# Editing an antibody against a NifU family protein

The target, a NifU family protein from Saprospirales (possibly one domain of it): MSTAEKNDLLQKIDTALNDVRPHLKVDGGNVEVVDITDDNIVKIKWVGTCVNCNMSEMTMRAGIEQTLRNKIPEIQSVEAINGLTIQNHP

The starting antibody Fv, with its heavy and light variable domains: VH: EVQLQESGPGLVKPSQSLSLTCTVTGYSITSDSFWNWLRQLPGNKLEWMGYISYNGSTKYNPSLKRRISITRDTSKNQFFLQLNSVTTEDTATYYCARVDLSLFGAMGYWGQGTSVTVSS VL: DIQMTQTTSSLSASLGDRVTISCRASQDIYKFLNWYQQKPDGTVKLLIYYASNLQSGVPSRFSGSGSGTDYSLTISNLDQDDIATYFCQQSLRNPLTFGGGTKLEIK

The site centred on target residues Asn54 to Asn70, a loop running into a helix, with His23, Val26 and Asp27 alongside. The antibody's heavy chain gathered around Met58 and reached along the helix to Gln66. Its light chain met the loop, Thr59, Met60 and the patch around His23. Residues are numbered sequentially along each chain, not by an antibody scheme.

Structures and outcomes alike were computed rather than measured, with each effect reflecting a model's assessment of the predicted interface. Each variant was built on the best design so far and compared with it.

## Around the target helix

Asparagine in place of heavy Lys59, in CDR-H2, was predicted to be damaging. The lysine had made no consistent contact with the target, and the variant could not be placed with confidence, so the contacts offered no explanation.

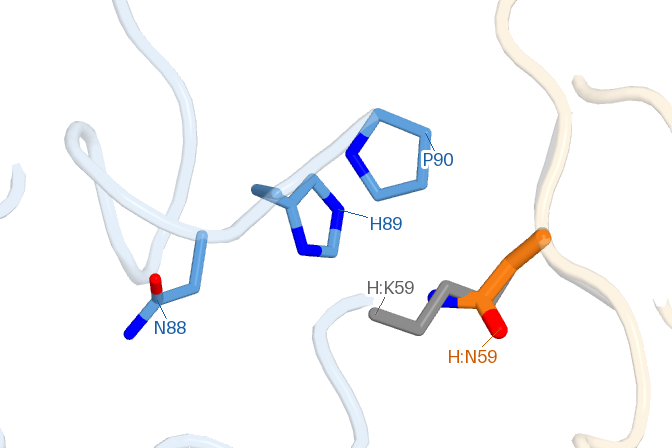
Asparagine in place of heavy Lys59, overlaid on the earlier pose near target Asn88, His89 and Pro90, with the old side chain gray, the new one orange and target residues blue. The close-ups each come from a single predicted structure, whose polar contacts are dashed; only those that persist from model to model count as bonds in the text.

The next variant paired phenylalanine in place of heavy Asn36 with tyrosine in place of heavy Phe104. Predicted affinity was higher, and both edits were kept. Asn36, in CDR-H1, had only grazed target Met58, whereas phenylalanine packed against it, a natural match of aromatic ring and nonpolar sulfur-containing side chain. Tyr104, in CDR-H3, lay against target Gly63 and Gln66 as its predecessor had. Target Arg61 also gained a salt bridge with heavy Asp32 and packing from heavy Leu101. Better enclosure of Met58 was a plausible cause, though neither edit was tested alone.

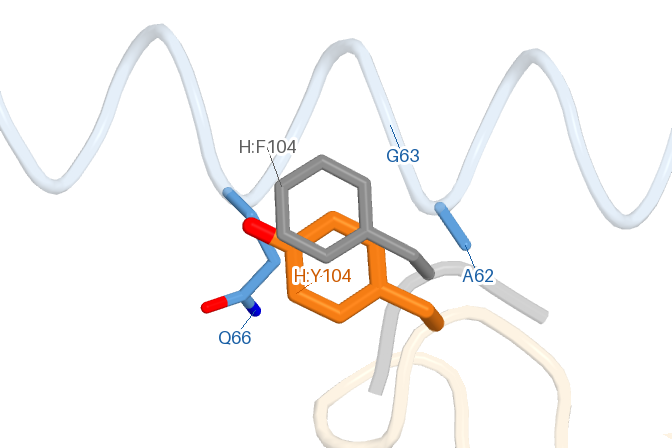
Tyrosine in place of heavy Phe104, beside target Ala62, Gly63 and Gln66.

With arginine in place of heavy Ser102 and isoleucine in place of heavy Tyr104, the design underperformed in silico. Arginine, like serine, only brushed target Gln66. Isoleucine kept the Gln66 contact but traded Gly63 for Ala62, while target Arg61 lost its contacts with heavy Asp32 and Tyr54. Glycine leaves a flat patch on a helix, which a ring may cover better than a branched side chain, but the two edits could not be separated.

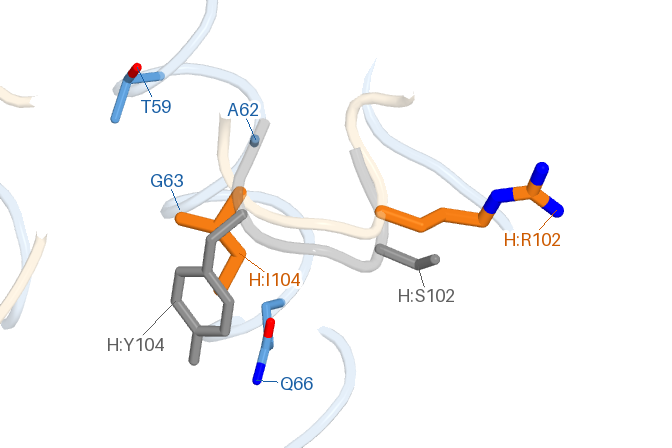
Isoleucine in place of heavy Tyr104 and arginine in place of heavy Ser102, with target Thr59, Ala62, Gly63 and Gln66.

Tyrosine in place of light Leu96, in CDR-L3, was predicted to diminish binding sharply. Leucine had sat just within reach of target Ser56 and Met58, and the variant had no reliable pose. There may have been too little room for a ring so near the centre of the interface.

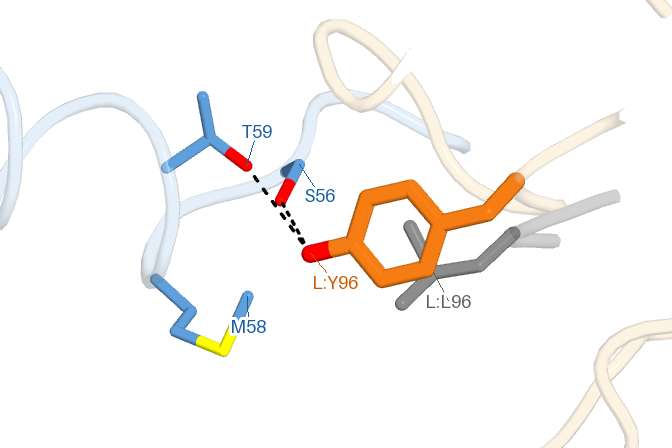
Tyrosine in place of light Leu96, near target Ser56, Met58 and Thr59.

Serine in place of heavy Gly105, in CDR-H3, was predicted to be advantageous and was carried forward. Glycine had made only glancing contact with target Met58 and Ala62. Serine packed against Met58 and Thr59 and formed a hydrogen bond to Thr59, suggesting that it filled a small gap while supplying a polar partner. The gain came although heavy Asp32 and Tyr54 loosened from target Arg61. Asp32 also moved away from the like charge of target Glu65.

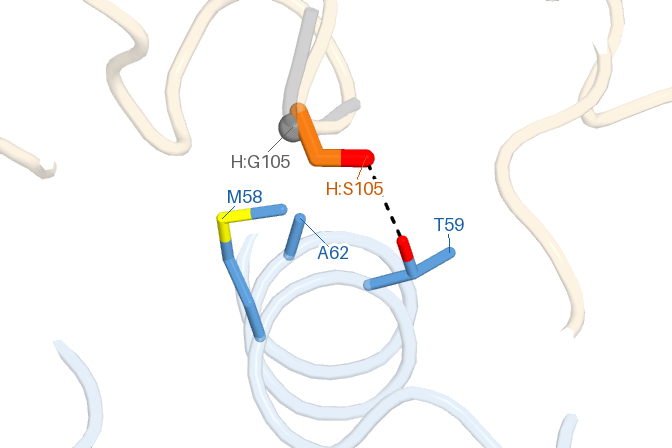
Serine in place of heavy Gly105, with target Met58, Thr59 and Ala62.

## CDR-L1 and the contacts along the helix

Valine in place of light Ile29, in CDR-L1, was predicted to be tolerated, with no real change, and was not kept. Neither residue made steady contact with the target, consistent with a small, conservative edit going unnoticed at the interface.

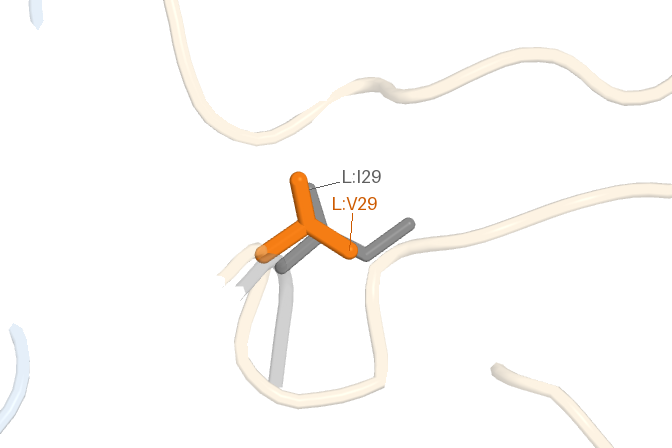
Valine in place of light Ile29, with no target residue close enough to be drawn.

Predicted affinity was lower with glutamine in place of heavy Ser102 and aspartate in place of light Ser91. Position 102 gained a hydrogen bond with target Gln66 that involved backbone, and light 91, in CDR-L3, kept its backbone hydrogen bond to target Thr59. Heavy Tyr104 and Ser105 picked up contacts with target Ala62 and the Thr59 backbone, respectively. However, heavy Val99 and Ser105 both stopped packing against target Met58. That loss, or the cost of burying a charge, may have outweighed the additions.

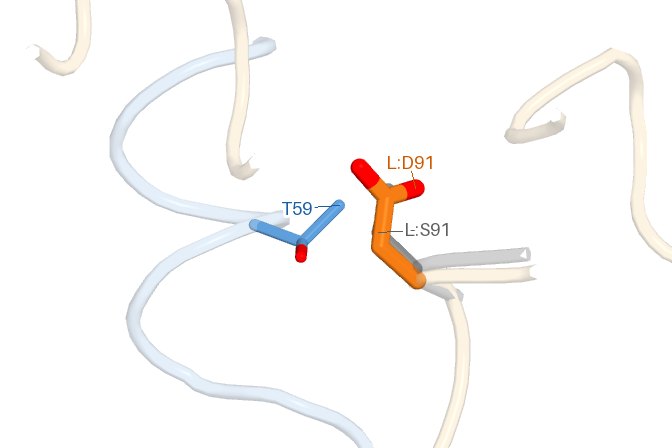
Aspartate in place of light Ser91, beside target Thr59.

Glutamine in place of heavy Tyr54, in CDR-H2, left predicted affinity about level and was not adopted. Both side chains only skimmed target Arg61. Heavy Asp32 regained its salt bridge to Arg61 but also returned to the vicinity of target Glu65, so attraction and repulsion may have offset each other.

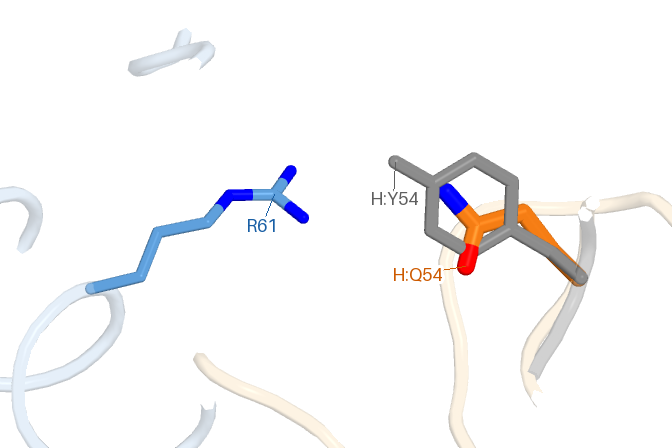
Glutamine in place of heavy Tyr54, beside target Arg61.

## The light chain near His23 and the target loop

Tyrosine in place of light Leu92, in CDR-L3, was predicted to be severely damaging. Leucine had packed against target Met55 and shared a backbone-to-backbone hydrogen bond with Ser56. Tyrosine kept both, and added packing on target Met60 and a hydrogen bond to His23. These contacts did not explain the drop, a reminder that a better-connected residue need not make a better design.

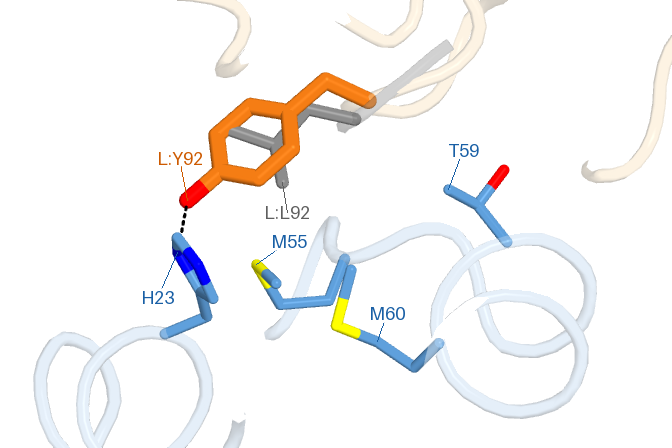
Tyrosine in place of light Leu92, among target His23, Met55, Thr59 and Met60.

Another variant combined arginine in place of heavy Ser102, valine in place of light Ile29, alanine in place of light Tyr30 and leucine in place of light Gln55. It outperformed the best design so far in silico, and all four edits were retained. Tyr30, in CDR-L1, had by then been resting against target His23, which alanine scarcely reached. Arg102 went beyond serine's faint contact with target Gln66 to sit near Arg69, a normally unfavourable pairing of like charges. Light positions 29 and 55, the latter in CDR-L2, had no steady target contact before or after. Nothing here accounted for the gain, and no single edit could be credited. Val29 had been neutral alone, and Arg102 had appeared earlier in a less successful pair.

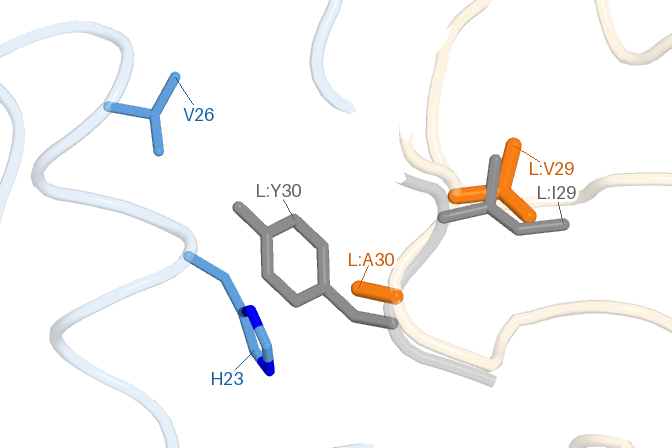
Alanine in place of light Tyr30 and valine in place of light Ile29, near target His23 and Val26.

Isoleucine in place of light Ala30, together with alanine in place of light Asn94, gave much lower predicted affinity. Isoleucine restored packing on target His23. In CDR-L3, Ala94 kept the backbone-to-backbone hydrogen bond with target Asn54 but lost asparagine's packing against Ser56, and heavy Tyr51 came away from target Met58. The lost packing may have mattered, although renewed bulk at position 30 could also have contributed.

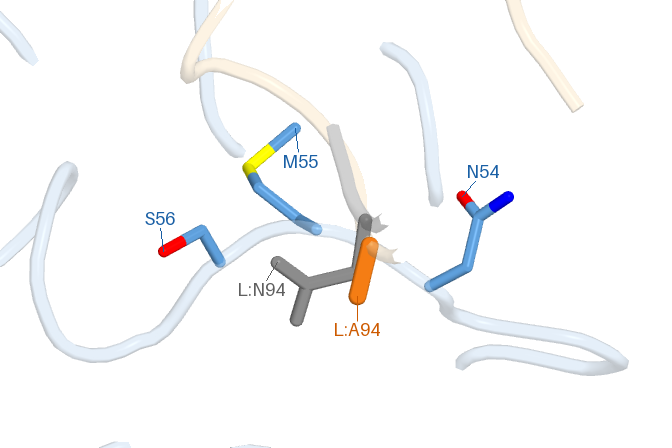
Alanine in place of light Asn94, beside target Asn54, Met55 and Ser56.

## The Met58 pocket and CDR-L3

One variant carried methionine in place of heavy Phe34, tyrosine in place of heavy Phe36, threonine in place of heavy Tyr104 and glutamine in place of light Ser91. It underperformed badly in silico and yielded no trustworthy pose. The two phenylalanines had packed against target Met58, Tyr104 had covered Gly63 and Gln66, and Ser91 had formed the backbone hydrogen bond to Thr59. Removing two rings and adding polar bulk near the core could have spoiled the fit, but the responsible edit remained unknown.

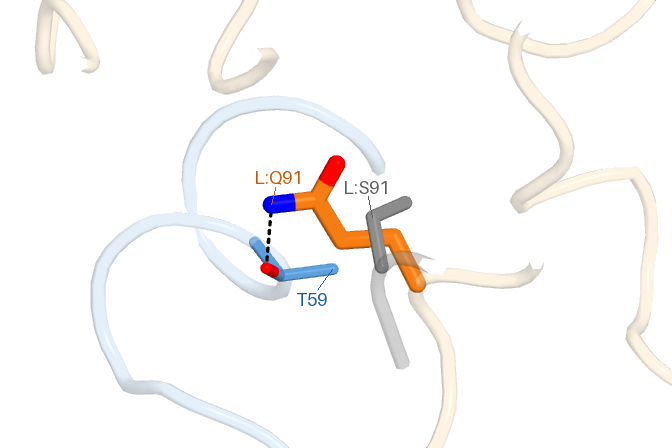
Glutamine in place of light Ser91, beside target Thr59.

Histidine in place of heavy Tyr54, tyrosine in place of heavy Leu101, aspartate in place of light Leu92 and lysine in place of light Arg93 were together predicted to diminish binding greatly. No dependable pose emerged. In the best design so far, Tyr54 had a hydrogen bond to target Arg61, and Leu101 packed against Arg61 and Ala62. Leu92 lay against target Met55, while Arg93 engaged Asp27, Asn54 and Met55. Aspartate is a poor partner for methionine, and lysine keeps arginine's charge without its flat hydrogen-bonding group, though any of the edits might have been at fault.

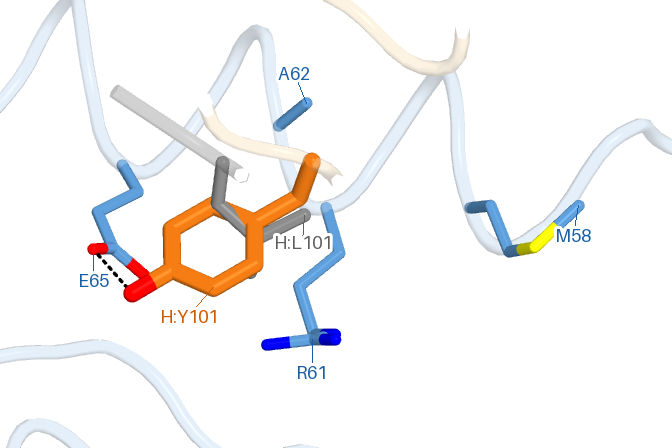
Tyrosine in place of heavy Leu101, with target Met58, Arg61, Ala62 and Glu65.

Predicted affinity fell steeply with arginine in place of light Ser91 and glycine in place of light Asn94. The original residues had made backbone hydrogen bonds to target Thr59 and Asn54, respectively, and the variant's position on the target was uncertain. Arginine may have crowded the interface, while glycine may have loosened CDR-L3 and, like alanine before it, offered too little to pack against target Ser56.

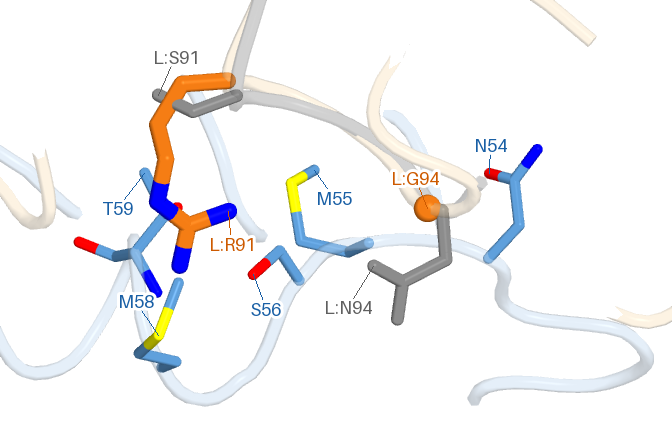
Arginine in place of light Ser91 and glycine in place of light Asn94, overlaid on the earlier pose with target Asn54, Met55, Ser56, Met58 and Thr59.

Asparagine in place of light Arg93 was predicted to be damaging. Arginine had formed a salt bridge with target Asp27, hydrogen-bonded to Asn54 and packed against Asn54 and Met55. Only the packing on Asn54 survived with the shorter, neutral asparagine, suggesting that both reach and positive charge were useful here.

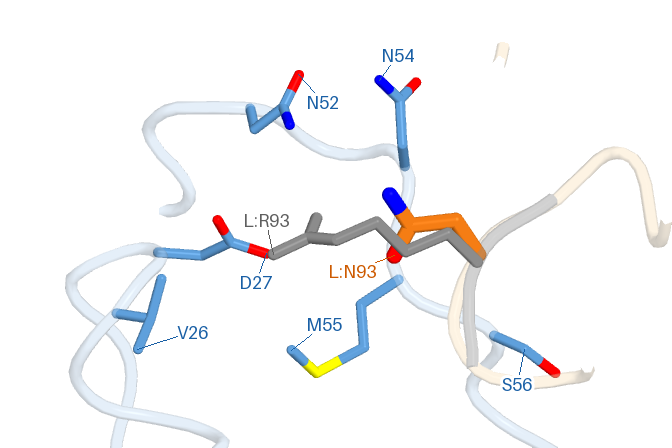
Asparagine in place of light Arg93, with target Val26, Asp27, Asn52, Asn54, Met55 and Ser56.

## What the target wants from a binder

The best design overall carried heavy Phe36, Arg102, Tyr104 and Ser105 with light Val29, Ala30 and Leu55. It far outperformed the starting antibody in silico, although its interface was predicted with only moderate confidence.

Its sequence: VH: EVQLQESGPGLVKPSQSLSLTCTVTGYSITSDSFWFWLRQLPGNKLEWMGYISYNGSTKYNPSLKRRISITRDTSKNQFFLQLNSVTTEDTATYYCARVDLRLYSAMGYWGQGTSVTVSS VL: DIQMTQTTSSLSASLGDRVTISCRASQDVAKFLNWYQQKPDGTVKLLIYYASNLLSGVPSRFSGSGSGTDYSLTISNLDQDDIATYFCQQSLRNPLTFGGGTKLEIK

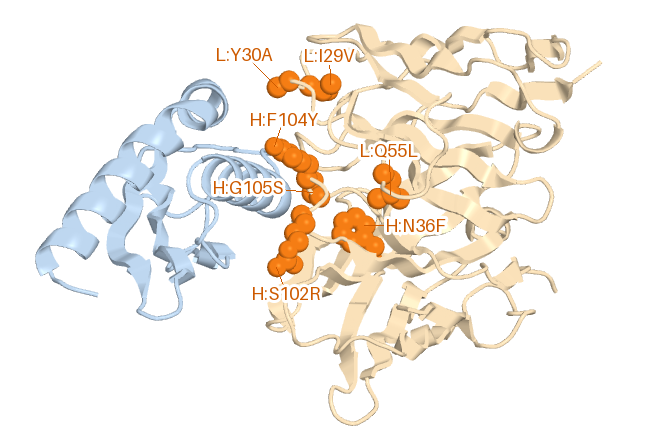
The whole final complex, with the target pale blue, the binder pale orange and side chains that differ from the start shown as orange spheres.

The predictions favoured an aromatic, largely nonpolar pocket for target Met58, built from heavy Phe34, Phe36, Tyr51 and Val99. Beside it, they favoured a small hydroxyl-bearing side chain at heavy 105 to reach target Thr59, the only gain traced to a single edit. Along the helix, the best design used leucine at heavy 101 against target Arg61 and Ala62, and a ring at heavy 104 over Gly63 and Gln66. The salt bridge from heavy Asp32 appeared dispensable.

On the light chain, Phe32 stayed against target His23, Thr59 and Met60, though it was never varied. The predictions favoured leaving CDR-L3 as it began, with small Ser91 by target Thr59, aliphatic Leu92 on Met55, long, positive Arg93 reaching Asp27, and Asn94 against Asn54 and Ser56. They argued most directly against tyrosine at light 92 or 96 and against a short, neutral residue at light 93. On the weaker evidence of combined edits, they also disfavoured larger or charged residues at light 91, trimming light 94, removing the ring at heavy 104, and giving up packing around target Met58 in exchange for contacts elsewhere.